# Nanobody mutations against a ribonuclease P protein

The site on this ribonuclease P protein component from Acetobacteraceae posed a problem of mixed chemistry. Nonpolar side chains lay among acids and amides across helices, strands and loops, so a binder had to cover greasy surface without leaving polar groups stranded.

Target sequence: MKKRPQFLHVARQGQKIVASSMIVQILPDSSQQETRVGFTVTKKVGNSVVRNRTKRRLREAFRLLAKEQEIPCADIVLVGRNSTRSRKFSRLKDDLSKALQKGHIK

Starting nanobody: QVQLVETGGGLVQAGGSLRLSCATSGFFFYLAALGWYRQAPGKERELVASITHDGSTNYADSVKGRFTISRDNAKNTISLEMNSLKPDDTAVYYCNIIGGYNREGENWGQGTQVTVSS

Computed backbone of the complex, before any changes:
């Protein structure tokens, strides 16, 4: 997921789950048979170095979770917050897992 | 670590009915598109019915009007109701997710045998 309009589409049309250290936006994509994942952080998280590190930590947490459980077809956006940058890495993965489980409530 | 367990197969006379069930684990079920496949001896596995996360269905022409796929998000299962069975429906039936993030080492269950005698 590489373009701002695609991020805005998921933000507008998807389910938004606020977890302790991140926001997870999920839009199931029954028409494309692929999973797309994007990572973004707000400017409040810090300068570009801090934001890029925060993105990398979210990217790695997603990768490790996906090794444990298959992620079905959906557009997913992980949004880094100020709390994301200081969260212990093992807890980032757990927060993501819990957020994805909560999505089934709908 | 997708796991899939198919049940409900058996021997049935032509014109009869069977209901297959698929118990699943190892993925976020509510997001998934899932399908039933079948494989007759000497043939390639083919998709016969699919169901999206929101319940929309699609069927192969050969089973349309006779088969019904359904899902139960509370139990993480899908089912296939098969009516008006024909000898040509004889095959091993498998369920699986359709697509996903990491499909390396695609995983299938053992399947359930459906045999339709004339």
């Amino acid at each position: 997921m590489k373009k701002r309009p695609q991020f805005l589409h998921v933000a507008r049309q998807g389910q938004k789950i606020v977890a302790s250290s991140m926001i997870v936006q999920i839009l199931p994509d029954s028409s494309q048979q692929e999973t797309r994942v994007g990572f973004t952080v707000t400017k409040k998280v810090g300068n570009s170095v801090v934001r890029n590190r925060t993105k990398r930590r979210l990217r790695e947490a997603f990768r490790l979770l996906a090794k444990e459980q298959e992620i079905p077809c959906a557009d997913i956006v992980l949004v880094g917050r100020n709390s994301t940058r200081s969260r212990k890495f093992s807890r980032l993965k757990d927060d993501l897992s819990k957020a994805l489980q909560k999505g089934h409530i709908k | 670590q997708v796991q899939l367990v198919e049940t409900g197969g058996g021997l049935v006379q032509a014109g009869g009915s069977l209901r297959l069930s698929c118990a699943t684990s190892g993925f976020f079920f509510y997001l998934a598109a899932l399908g039933w496949y079948r494989q007759a001896p000497g043939k390639e596995r083919e998709l016969v019915a699919s169901i999206t996360h929101d319940g929309s269905t699609n069927y192969a022409d050969s089973v349309k009007g006779r088969f019904t796929i359904s899902r139960d998000n509370a139990k993480n299962t899908i089912s296939l109701e098969m009516n008006s069975l024909k000898p040509d429906d004889t095959a091993v039936y498998y369920c699986n997710i359709i697509g996903g993030y990491n499909r390396e080492g695609e995983n299938w269950g053992q399947g359930t045998q459906v045999t339709v005698s004339s």

Numbering runs sequentially along each chain, without an antibody scheme. Mutated residues belong to the nanobody, and their contact partners to the target. All structures and effects came from computational prediction, and none was confirmed by experiment. Each variant was compared with the template, the best design up to that point.

## F27->E and N102->G

F27 in CDR1 lay against target E70, to which N102 in CDR3 made a backbone hydrogen bond. The pair was far inferior by the score, and no reliable complex emerged. An acid beside E70 may have been repelled, or glycine may have loosened CDR3.

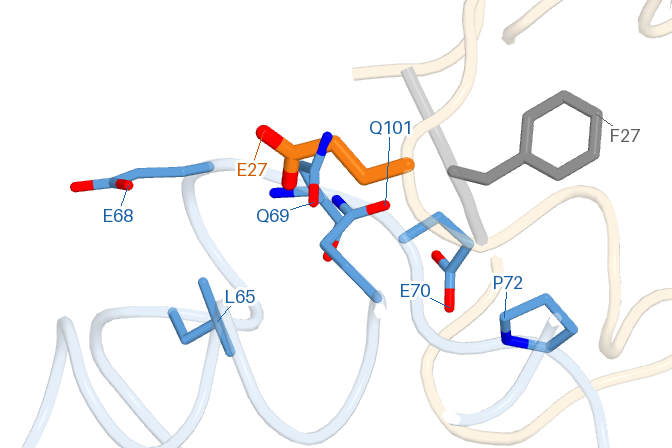
F27->E laid onto the earlier design's pose near Q69 and E70, with the old side chain gray, the new one orange and target residues blue. Here and below, any dashes link polar atoms that lie close in one sampled model; only those that persist from model to model count as bonds in the text.

## F28->T and G99->T

F28 in CDR1 nestled among target Q69, I71, P72, L100 and Q101, while G99 in CDR3 grazed Q33 and C73. A large predicted loss followed, leaving the binding mode uncertain. Threonine probably could not replace the ring's broad coverage, although crowding at position 99 was also plausible.

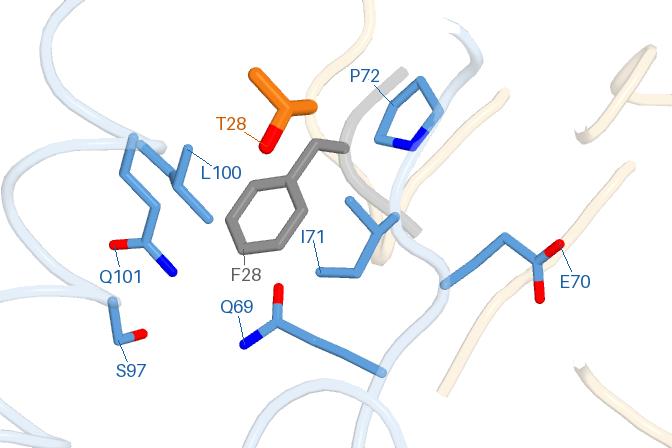
F28->T near target I71, P72 and L100.

## G26->F and A33->Y

In CDR1, G26 shared a backbone hydrogen bond with target E70, and A33 had no lasting partner. Predicted affinity was higher, and this variant became the template. Y33 reached target S30, Q33 and C73, F26 leaned on E70, and F27 shifted to Q69 and Q101. The added surface apparently outweighed the loss of backbone bonds to E70.

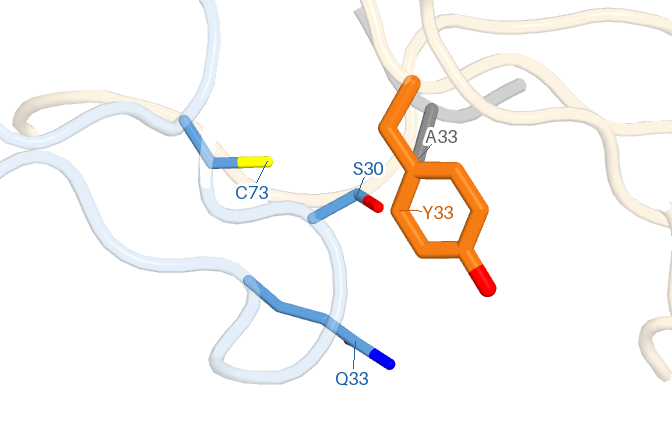
A33->Y near target S30, Q33 and C73.

## F26->G and Y33->R

F26 rested on target E70, and Y33 on S30, Q33 and C73. The score was essentially unchanged, so the template stayed. R33 formed a salt bridge and a hydrogen bond with target D29, while G26 regained its backbone bond to E70. These polar contacts seemed to offset the missing rings.

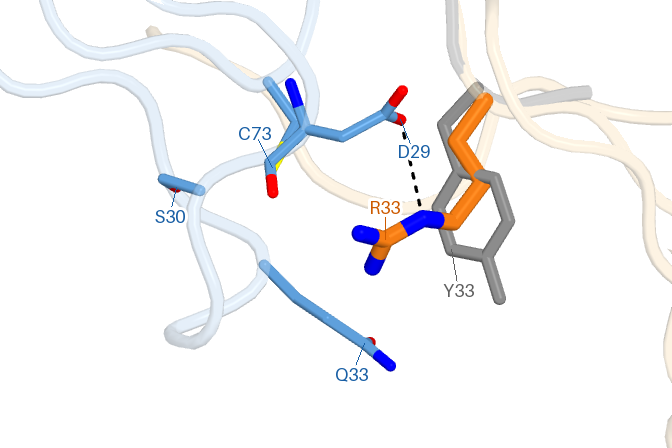
Y33->R near target D29, S30 and C73.

## Y33->N and G55->A

Y33 covered target S30, Q33 and C73, whereas G55 in CDR2 had no steady contact. These mutations were expected to reduce affinity. N33 bonded to the backbone of target D29, A55 found no partner, and nanobody I98 lost target Q33. A short amide probably covered too little surface.

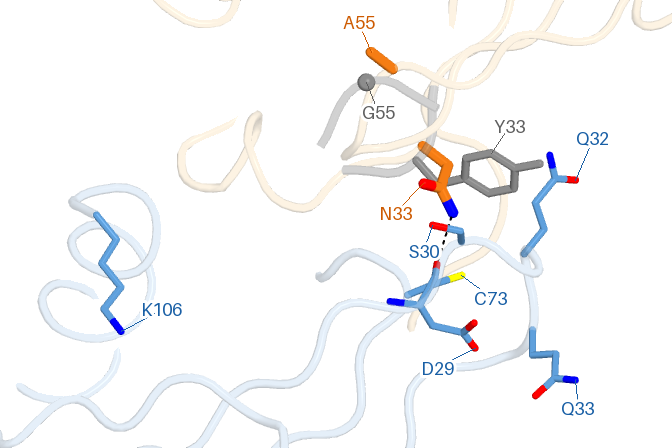
Y33->N and G55->A, with target D29, S30, Q33 and C73.

## T52->A and G100->D

T52 in CDR2 touched target S30, and G100 in CDR3 paired backbone to backbone with Q33. Predicted affinity was much lower, with no dependable placement of the nanobody. Aspartate may have strained the loop or repelled target E70, but the effect of trimming T52 could not be separated out.

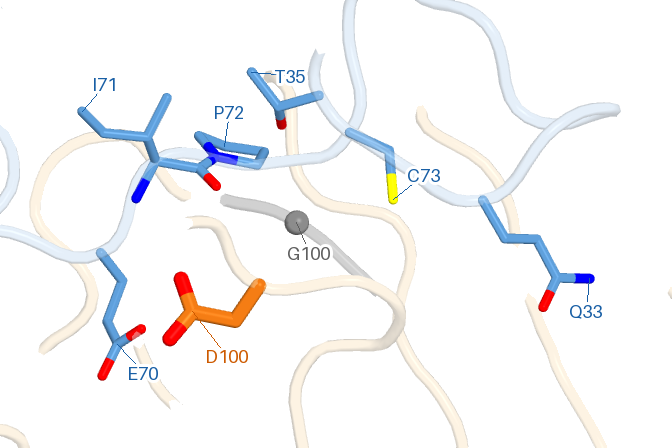
G100->D near target Q33, T35 and E70.

## F26->E and F27->S

F26 contacted target E70, and F27 lay along Q69 and Q101. The result was a predicted loss. E26 remained against E70, and S27 hydrogen-bonded to Q69. That bond presumably could not repay the removal of the rings and the pairing of like charges.

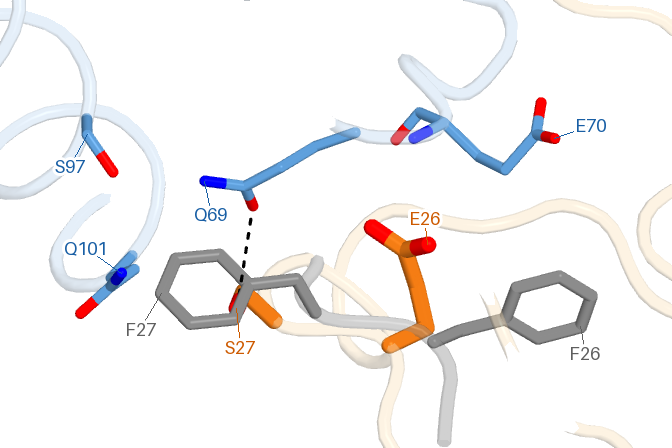
F26->E and F27->S near target Q69, E70 and Q101.

## Y30->F and G100->L

Y30 in CDR1 lay against the target's L100 to H104 stretch and hydrogen-bonded to its backbone, while nanobody G100 bonded to target Q33. The changes were expected to hurt badly, and the complex could not be modelled with confidence. Either the missing hydroxyl or a branched side chain in CDR3 could have been responsible.

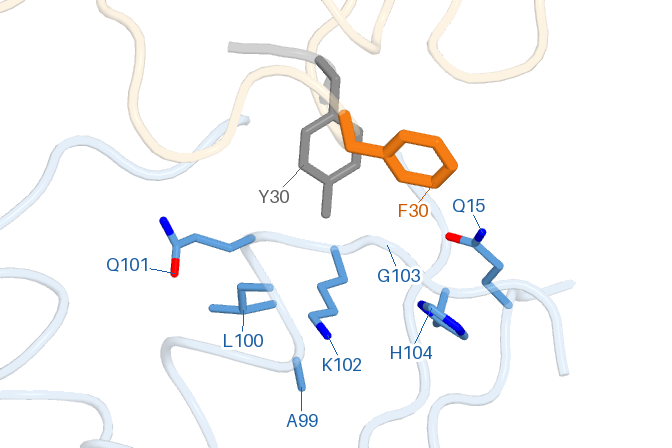
Y30->F near target L100, G103 and H104.

## L31->Q

L31 in CDR1 sat against target I26 and P72. This single mutation brought a steep predicted loss and no trustworthy pose. Those nonpolar partners likely offered an amide nothing in exchange for the water it would have to shed.

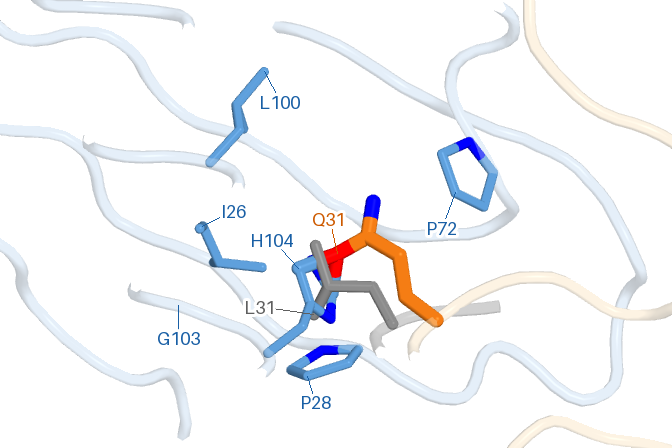
L31->Q near target I26, P28 and P72.

## F27->W and Y101->I

F27 touched target Q69 and Q101. Y101 in CDR3 contacted target T35, F62, A66 and I71, with backbone bonds to T35 and I71. The variant was inferior by the score. W27 added L65 and S97, and I101 kept the backbone bonds but no longer reached A66. Nanobody F28 and A32 also lost contacts, suggesting a poorer overall fit despite the larger ring at position 27.

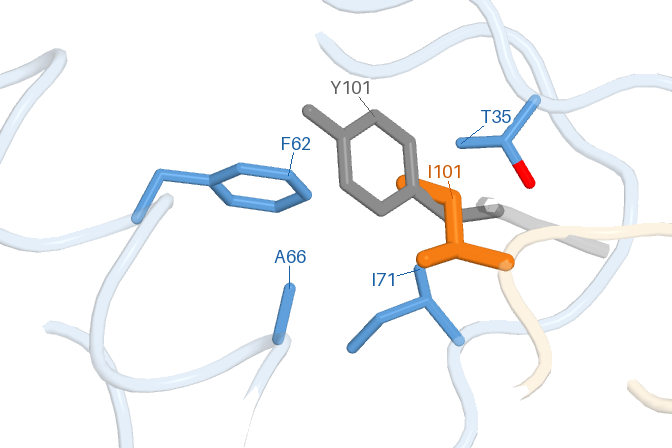
Y101->I near target T35, F62, A66 and I71.

## G99->L

G99 only brushed target Q33. Leucine was expected to reduce affinity sharply, and no credible binding arrangement was found. The sparse contacts did not explain this, though the loop may have needed glycine's small size or backbone freedom.

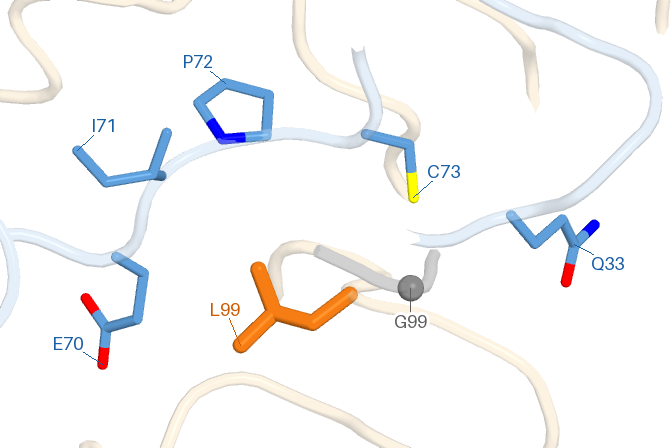
G99->L near target Q33, P72 and C73.

## T52->K and H53->Y

In CDR2, T52 met target S30 and H53 met P28. Predicted affinity held about level, and the template was retained. K52 moved to D29 without forming a salt bridge, and Y53 touched both P28 and D29. This part of the interface appeared tolerant of larger side chains.

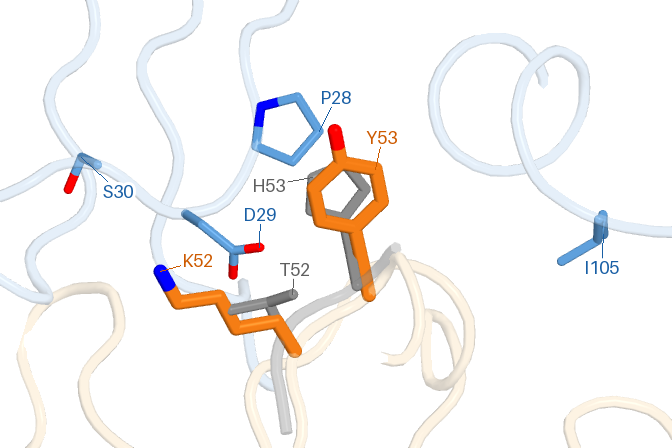
T52->K and H53->Y near target P28, D29 and S30.

## L31->F

L31 contacted target I26 and P72. Phenylalanine was expected to enhance affinity and was carried into the template. It kept both partners and added P28 and A74, so the ring probably filled this nonpolar patch more completely.

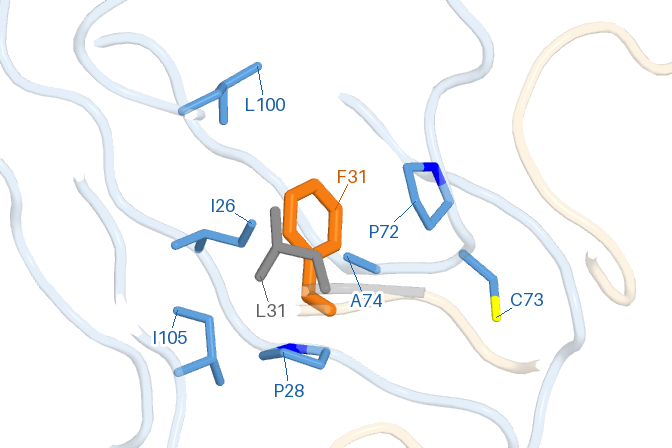
L31->F near target I26, P28, P72 and A74.

## F31->P and I97->N

F31 covered target I26, P28, P72 and A74, while I97 in CDR3 skimmed E70. Predicted affinity fell a long way, and the pose became unreliable. Proline likely left the patch uncovered and constrained CDR1, and asparagine may have unsettled the base of CDR3.

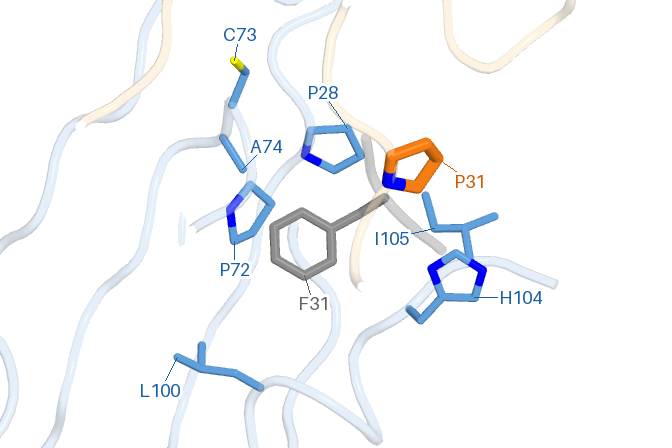
F31->P near target P28, P72 and A74.

## F26->G and Y33->L

F26 still leaned on target E70, and Y33 on S30, Q33 and C73. This pair gave a predicted gain and became the template. L33 settled against C73, and both G26 and nanobody F28 formed backbone bonds with E70. The compact hydrophobe and restored glycine may together have let CDR1 sit better.

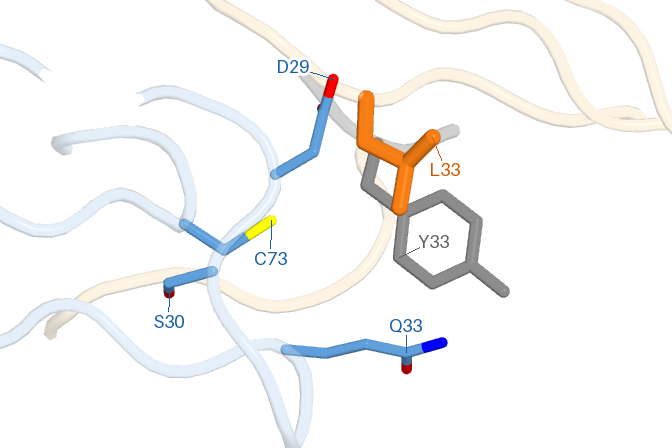
Y33->L near target S30, Q33 and C73.

## Y30->Q and F31->Y

Y30 now touched target G103, and F31 lay among Q15, I17, I26, P28 and L100. Predicted affinity was lower. Both new side chains hydrogen-bonded to the target backbone around L100, while Y31 left Q15 and I17 for P72, G103 and I105. The new bonds perhaps failed to repay the cost of burying polar groups.

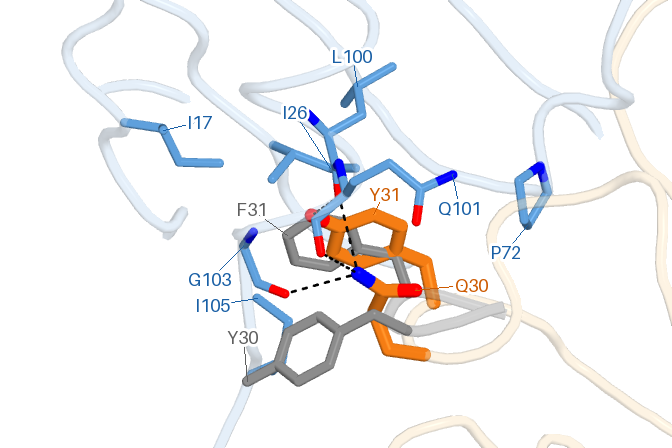
Y30->Q and F31->Y near target I26, L100 and G103.

## I98->V and G99->N

I98 in CDR3 rested on target Q33, and G99 lightly touched Q33 and C73. The variant was greatly inferior by the score and yielded no convincing complex. Given the result with leucine alone, replacing G99 was the likelier cause, although the shorter valine may have contributed.

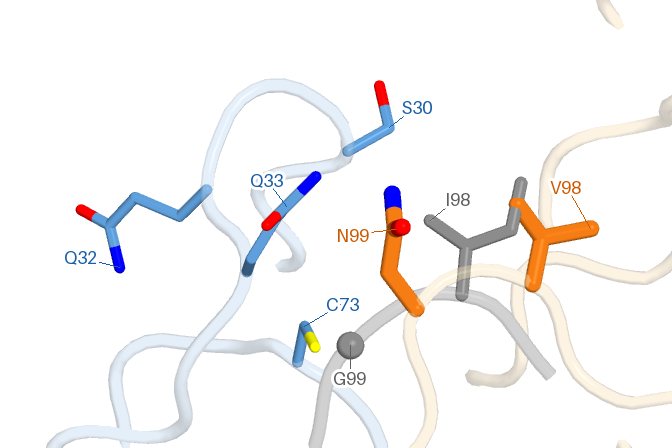
I98->V and G99->N near target Q33 and C73.

## Y30->L and G100->R

Y30 contacted target G103, and G100 made its backbone bond with target Q33. Together the mutations were expected to hurt. R100 formed a salt bridge with E70, but the Q33 bond disappeared, L30 made only glancing contacts, and L33 left C73. The charge pair apparently did not compensate.

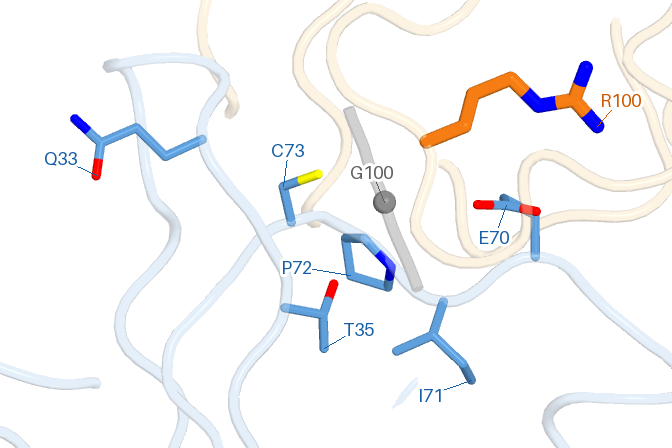
G100->R near target Q33, T35 and E70.

## The final template

The best design came from the F26->G and Y33->L variant and differed from the start only by L31->F and A33->L. Its predicted affinity was much higher than the starting nanobody's, and its interface was modelled with confidence.

Final nanobody: QVQLVETGGGLVQAGGSLRLSCATSGFFFYFALLGWYRQAPGKERELVASITHDGSTNYADSVKGRFTISRDNAKNTISLEMNSLKPDDTAVYYCNIIGGYNREGENWGQGTQVTVSS

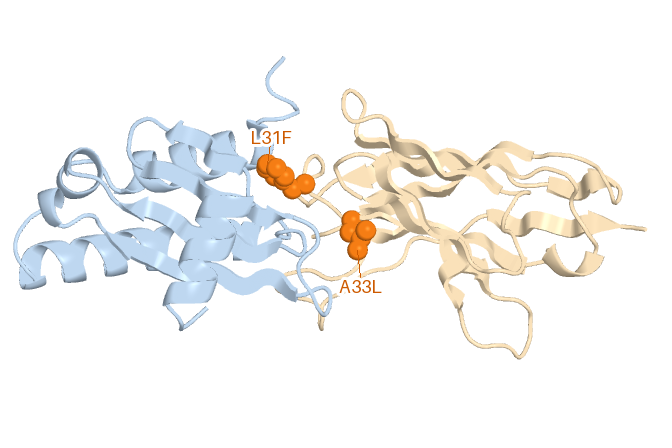
The final complex, with the target pale blue, the nanobody pale orange and the side chains that differ from the start as orange spheres.

## What the predictions favored

The predictions favored nonpolar coverage from CDR1. The clearest case was phenylalanine at position 31, against target I17, I26, P28 and L100. Leucine at 33, paired with G26, suited target C73. F27 by target E70, F28 by I71 and L100, and Y30 by G103 also seemed worth keeping, although they were only changed alongside other residues.

In CDR3, the predictions favored glycine at 99 and, less certainly, at 100, with Y101 reaching target F62 and A66. Backbone bonds to target Q33, T35, E70 and I71 held the modelled loops in place, while CDR2 positions 52 and 53 allowed some latitude.

The changes to avoid were a polar side chain or proline at 31, any side chain at 99, and probably acids near target E70. New salt bridges and side-chain hydrogen bonds brought no predicted gain in the variants that gave up an aromatic ring to make them.